Nanobody variants against the UPF0237 protein BTN85_0078

The starting design was a 115-residue nanobody that could not be placed with confidence anywhere on its target, the UPF0237 protein BTN85_0078. All structures and binding outcomes here are computer predictions rather than measurements.

Target sequence: MTKGDIVVITVQGPDHPGIVASVTSILAEHNVNIEDISQTVDRDIFTMLLFADVEGSDTSFKNLKEKLKNEGEKQGVTVQLQYEEIFRQMHRV

Starting nanobody: QLQLVESGGGLVQAGGSMRLSCAASRNTLIYIVGWHRQAPGKQRELVAKIYFSRPDYADSVKGRFTISRDNTKNTVYLQMNSLKVEDTAVYYCAAIDVPTEDLYWGQGTQVTVSS

A model of the two together, with the target as the first chain:
Amino acid sequence: MTKGDIVVITVQGPDHPGIVASVTSILAEHNVNIEDISQTVDRDIFTMLLFADVEGSDTSFKNLKEKLKNEGEKQGVTVQLQYEEIFRQMHRV
Amino acid sequence: QLQLVESGGGLVQAGGSMRLSCAASRNTLIYIVGWHRQAPGKQRELVAKIYFSRPDYADSVKGRFTISRDNTKNTVYLQMNSLKVEDTAVYYCAAIDVPTEDLYWGQGTQVTVSS
Repeated sequence: MTKGDIVVITVQGPDHPGIVASVTSILAEHNVNIEDISQTVDRDIFTMLLFADVEGSDTSFKNLKEKLKNEGEKQGVTVQLQYEEIFRQMHRV
Repeated sequence: QLQLVESGGGLVQAGGSMRLSCAASRNTLIYIVGWHRQAPGKQRELVAKIYFSRPDYADSVKGRFTISRDNTKNTVYLQMNSLKVEDTAVYYCAAIDVPTEDLYWGQGTQVTVSS
């Protein structure tokens, strides 16, 4: 079974209303399924982590990454999109 | 910088249980946090890791060990059940900051399983 293409989205920056909605709206527009969301605010800095499945996406990874980056700039936060494969570094002790 | 402090190690009989704690100096939401161990004369090996609420385990500990996270305490736990003598090792907490890929280590805690 293909696990689907799992991506990780990280968001960090000054907290304000609408950050979550702005990021998740882009995912919804491109049929990207959100699997998990977690967020916290520490000393006025918003941090969010999303696990998402891009198997059903109607756009490319590159285009999605650019759209998320641009939305982050609009919202005053940094948004990064990475494949789940980055987690393999923990195995290299 | 992120600092990690392990606690909870000690001596336990085979078949017993023990819980290790890894206290972080700040929230670890966007970190991959894991437990590694190193037995005498062996290479350090990954035991378990957690990212968000998604755990992953080495085959040798599946079904016996559970990794979990309490974000209110900035702490990651390793619950170790059904301990075996071969689980004896120094256990290290490690974390990777996902955006920067920087790697941080704790100083380790000894777990000794006696028969």

Residues are numbered sequentially along each chain, not by an antibody scheme. Each round mutated the baseline, meaning the best nanobody up to that point, and was compared with it.

Round 1. I96Q and E101Y, both in CDR3, were predicted to stabilize the complex and became the baseline. A defined pose appeared, with Q96 resting against target M90 and H91 and hydrogen bonding to the H91 backbone, while Y101 lay on target I86 and M90. An amide suits exposed backbone and a ring suits nonpolar side chains, but neither mutation could be credited alone.

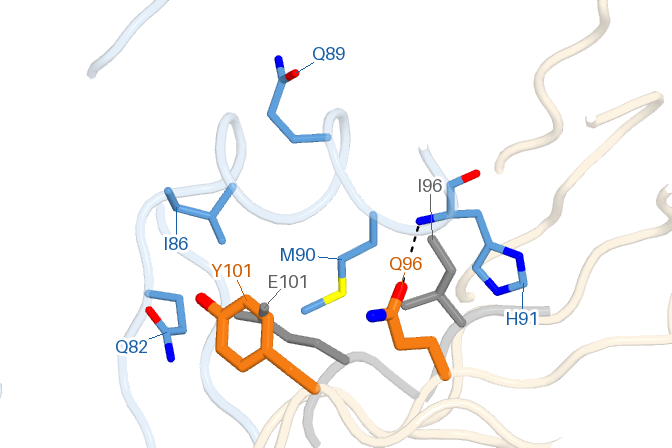
I96Q and E101Y near target I86, M90 and H91, with old side chains in gray, new ones in orange and target residues in blue. In every panel, a dashed line is a polar contact in that particular model; the discussion ignores those that don't recur across predictions.

Round 2. P55I in CDR2 was disfavored by the calculation and dropped. The proline had made no consistent contact with the target, yet the pose became uncertain without it. Its rigid ring may have helped shape the loop.

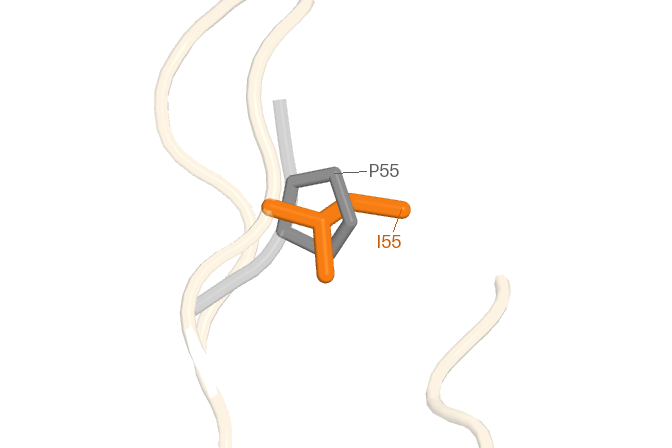
P55I, with no target residue near enough to be drawn.

Round 3. Y51L in CDR2 ranked lower, leaving the baseline unchanged. The tyrosine had sat against target F51 and F87, whereas the leucine variant could not be placed reliably. In this version of the loop, the aromatic contact may have helped anchor the nanobody.

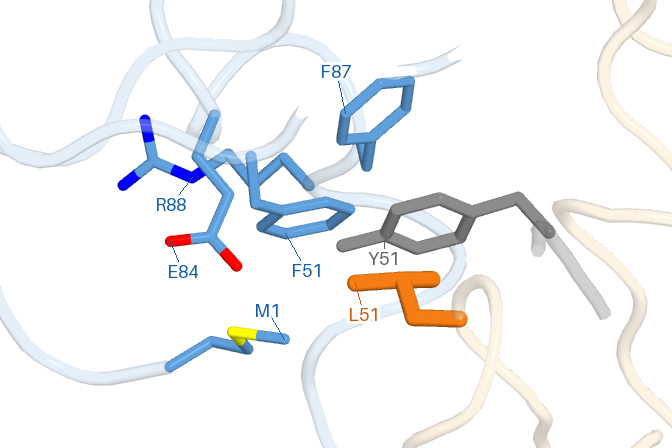
Y51L beside target F51, E84, F87 and R88.

Round 4. I32R in CDR1 was expected to reduce affinity and was set aside. The isoleucine had nestled among target F87, M90 and H91, with its backbone hydrogen bonded to H91. Arginine left no dependable pose, probably because a long, charged side chain suited this largely nonpolar patch poorly.

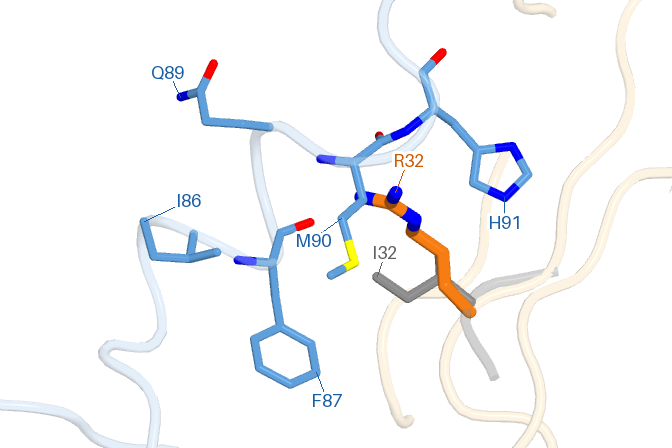
I32R laid onto the earlier design's pose, near target F87, M90 and H91.

Round 5. With G34R in CDR1, the modelled interaction got much weaker, and glycine stayed. G34 had only grazed target H91, but the mutant lost its defined placement. There was probably too little room for arginine.

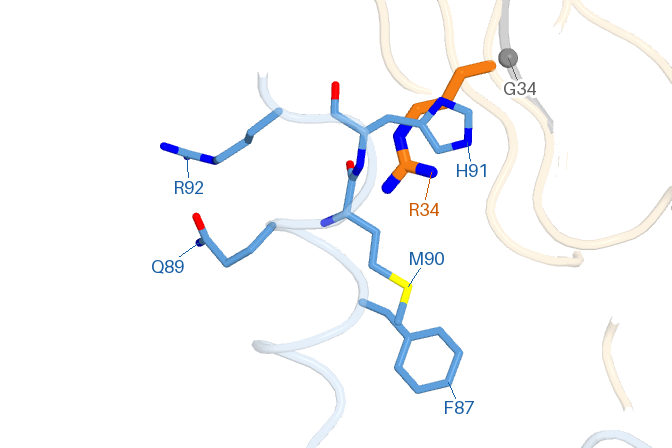
G34R overlaid on the earlier pose, with target M90, H91 and R92.

Round 6. F52G in CDR2 was strongly favored by the calculation and carried forward. The phenylalanine had covered target D36, S38, L49 and F51, while glycine merely brushed L49. In exchange, binder K49 gained packing and a hydrogen bond at target F87, and binder R54 formed a salt bridge with target E35. Binder I30 and V98 let go of target Q12 and F87, respectively. Removing the ring, or freeing the backbone, presumably let the neighboring residues seat better.

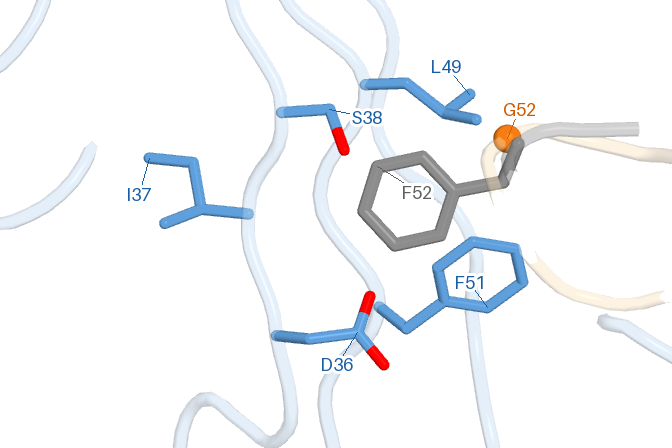
F52G facing target D36, S38, L49 and F51.

Round 7. Q96T in CDR3 was predicted to destabilize the complex and was not kept. Threonine still touched and hydrogen bonded to target H91 but no longer reached M90. Binder I32 also lost target M90, and both I32 and binder H36 lost hydrogen bonds to H91. The short, branched side chain may have held this stretch of the target's C-terminal tail in a less useful position.

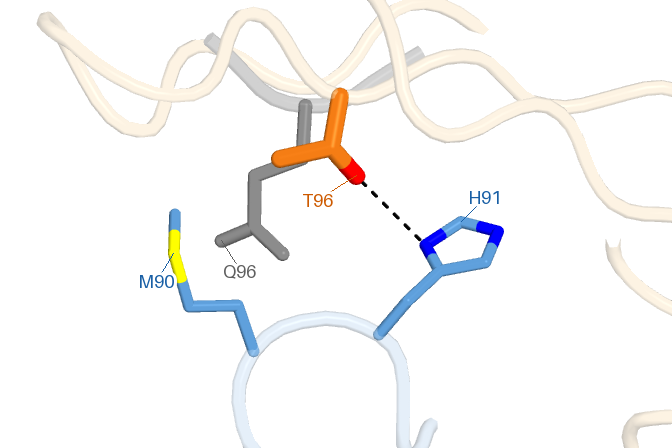
Q96T next to target M90 and H91.

Round 8. Y51L, now with glycine at position 52, ranked higher and joined the baseline. Leucine met the same target residues as tyrosine: V8, L49, F51 and F87. Binder I30 regained target Q12 and binder V98 reached target T10, while CDR3 gave up some packing on target Q80, I86 and H91. Only F52G distinguished this from round 3, so the altered loop apparently allowed a smaller hydrophobic residue to fit better.

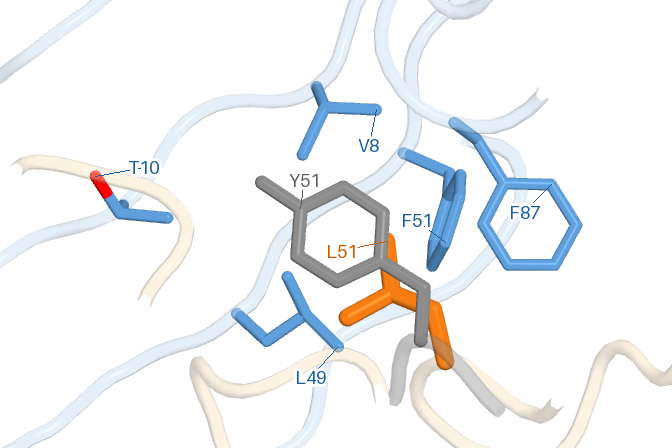
Y51L among target V8, L49, F51 and F87.

Round 9. I32N, K49Y and P99S, one in each CDR, weakened the modelled interaction and were discarded. N32 hydrogen bonded to target F87 and H91, and S99 to target Q12 and Q80. However, lysine's bonds to the target backbone at F87, R88 and M90 gave way to a tyrosine bond with R88 and packing on H91. The pose shifted, and binder L29 left target S38, Q39 and T47. The new polar contacts seemingly did not repay these losses.

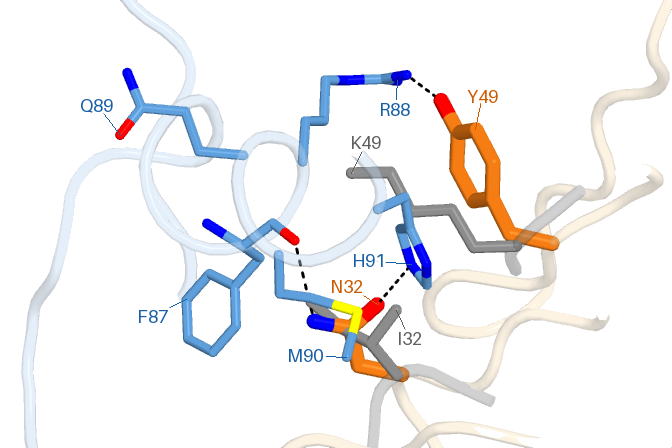
I32N and K49Y along target F87, R88, M90 and H91.

Round 10. I30F, R54I and Y101T were expected to reduce affinity sharply, so the baseline stood. In CDR1, F30 kept isoleucine's contacts with target T10, Q12 and T47 and added V11 and M48. I54 still touched target F51 but could not form arginine's salt bridges with E35, D36 and E84, and T101 kept target M90 but lost I86. Removing the charge opposite an acidic cluster was a plausible cause, though it was not isolated.

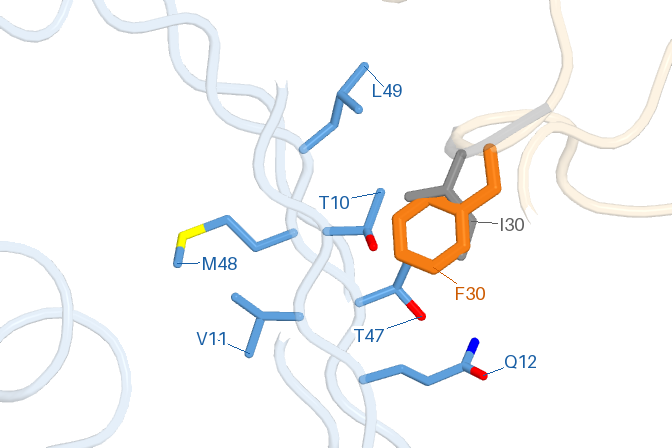
I30F against target T10, V11, Q12, T47 and M48.

Round 11. L29V in CDR1 with Q96Y in CDR3 ranked far lower and went no further. Leucine had spanned target S38, Q39, T47, M48 and L49, whereas the shorter valine held no lasting contact. Y96 lay on target F87, Q89 and M90, bonding to the backbone of R88 and Q89 instead of H91. The nanobody adopted a different pose, which could reflect lost reach at 29, added bulk at 96, or both.

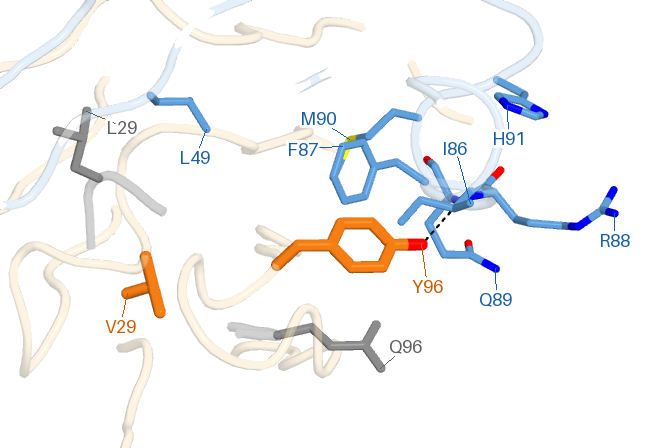
L29V and Q96Y with target L49, F87, R88, Q89 and M90.

Round 12. A95G in CDR3 was strongly disfavored by the calculation, and alanine was retained. Its light touch on target H91 disappeared, binder R54 lost its salt bridge with target D36, and binder R26 came near the like-charged target R43. New packing on target T40 and H91 did not compensate. The size of the effect suggested that alanine supported the base of the loop.

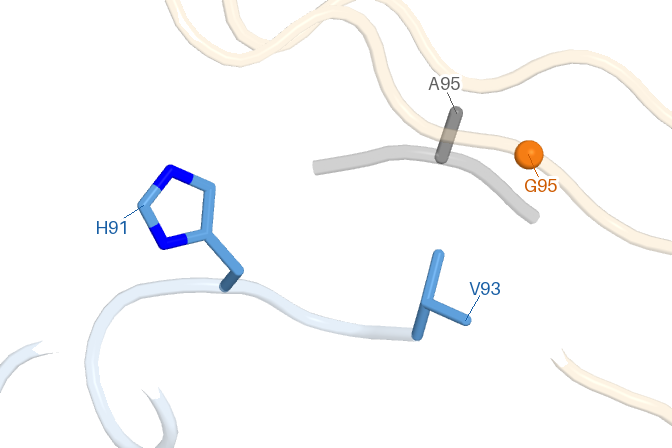
A95G near target H91 and V93.

Round 13. S53G in CDR2, with Q96L and Y101E in CDR3, was expected to enhance affinity and gave the next baseline. Position 53 made no stable contact before or after. Position 96 left target M90 and H91 to pack against the terminal V93, while the restored E101 traded target I86 and M90 for a salt bridge and backbone hydrogen bond with R92. Binder I32 likewise moved from M90 and H91 to V93, joined by framework L46. The grip thus slid toward the tip of the tail with well-matched chemistry, although the individual contributions were not separated.

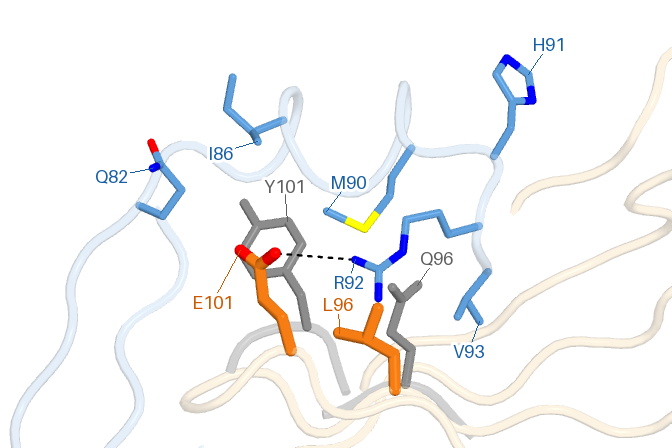
Q96L and Y101E beside target M90, H91, R92 and V93.

Round 14. R54V, V98Q and P99Y were predicted to destabilize the complex substantially and were rejected. V54 retained target F51 but forfeited the salt bridges to E35, D36 and E84. In CDR3, Q98 lost valine's packing on target T10 and F87 and only skimmed Q82, while Y99 replaced a backbone hydrogen bond to target Q80 with packing on T10, Q80 and Q82. As in round 10, loss of the arginine was a suspect, but it came with other changes.

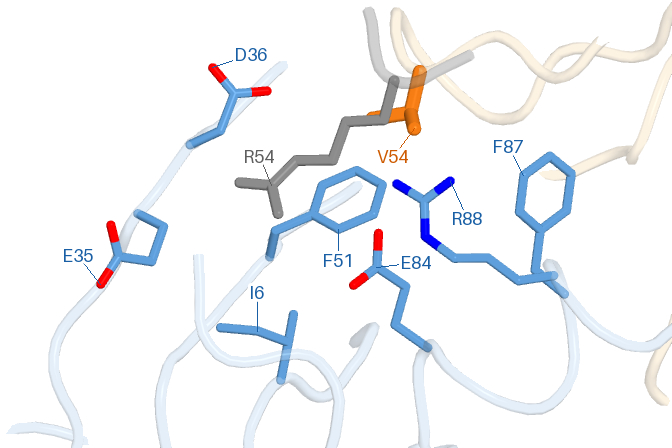
R54V opposite target E35, D36, F51 and E84.

Round 15. N27Q and V33E in CDR1, plus L51N in CDR2, made the modelled interaction far weaker and were not adopted. N27 had lightly touched target T40 and D42, and V33 target V93, whereas L51 had packed against target V8, L49 and F51. No reliable pose remained. A polar amide on that hydrophobic patch, or a new charge at 33, could have been responsible.

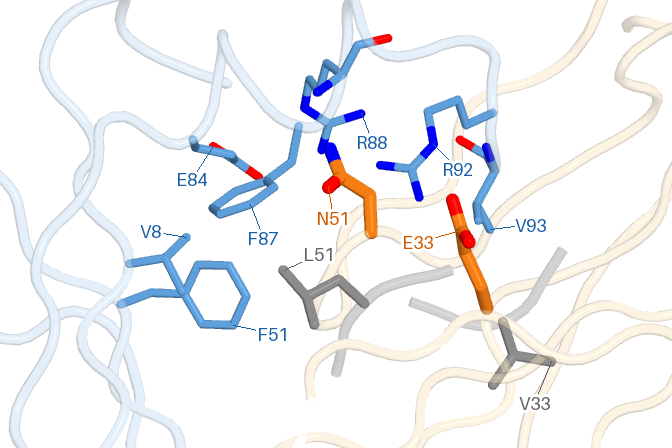
V33E and L51N laid onto the earlier pose, with target V8, F51, F87 and V93.

Round 16. P99H in CDR3 ranked lower, so proline stayed. Histidine spread over target T10 to Q12 and T78 to Q80, hydrogen bonding to T10 and the T78 backbone. But the backbone bond to Q80 vanished, binder I30 lost target Q12, and binder L46 and K49 loosened their hold on target V93. The larger local footprint apparently came at the expense of the fit elsewhere.

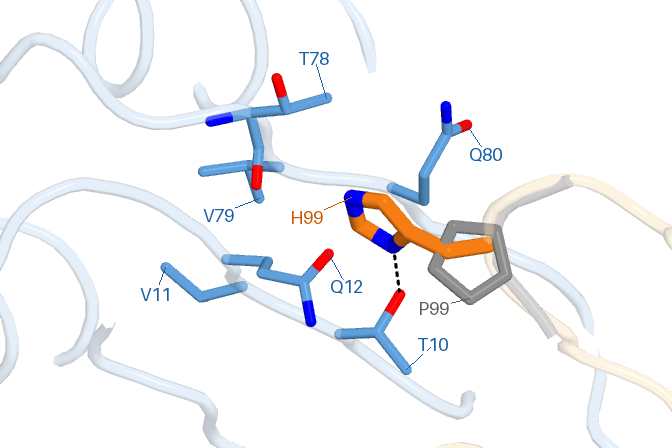
P99H against target T10, Q12, T78 and Q80.

Round 17. D97N in CDR3 was disfavored by the calculation and left out. Neither side chain consistently touched the target, yet binder L46 and K49 lost their contacts with target V93. The local contacts did not explain this, and an effect on loop shape was only a possibility.

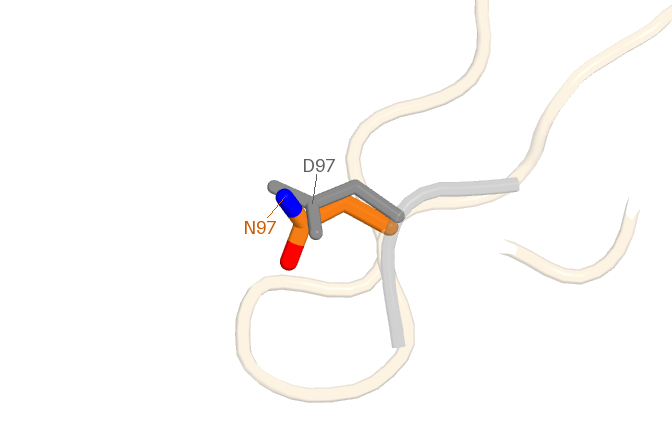
D97N, with no target residue within drawing range.

The best design was the one from round 13, which had a confident predicted interface and ranked far above the start. It carried Y51L, F52G, S53G and I96L, with position 101 back at its original glutamate.

Final nanobody: QLQLVESGGGLVQAGGSMRLSCAASRNTLIYIVGWHRQAPGKQRELVAKILGGRPDYADSVKGRFTISRDNTKNTVYLQMNSLKVEDTAVYYCAALDVPTEDLYWGQGTQVTVSS

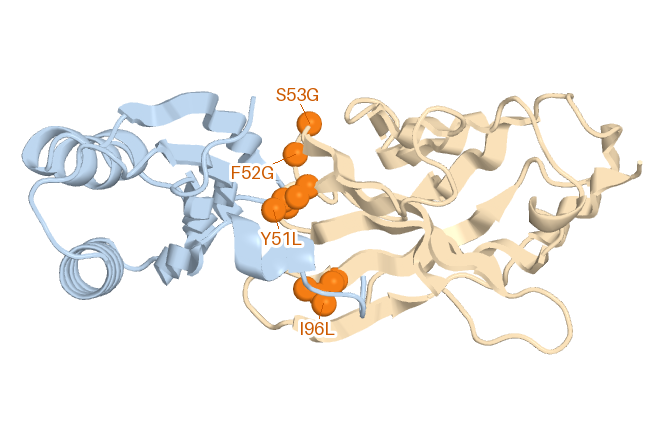
The whole final complex, with the target in pale blue, the nanobody in pale orange and side chains that differ from the start as orange spheres.

The predictions favored a binder that covered the target's strands while holding its tail. On the strands, that meant aliphatic side chains: binder L29 on target S38, Q39, T47 and L49, binder I30 and V98 around target T10, and binder L51 on target V8, L49 and F51. Leucine was preferred at 51 only once glycine occupied 52. Around this core, charges were complementary, with binder R54 facing target E35, D36 and E84, binder D56 facing target R88, and binder E101 facing target R92. At the tail, the binder's nonpolar I32, L46 and L96 gathered around target V93, while its K49 and H36 hydrogen bonded to the target backbone.

The calculation disfavored arginine at binder positions 32 and 34, phenylalanine at 52, threonine at 96 and histidine at 99. It also penalized combinations that removed the charge at 54, shortened 29 or made 51 polar. Finally, it favored keeping the binder's P55, A95 and D97, which made little side-chain contact with the target but may have held the contacting loops in shape.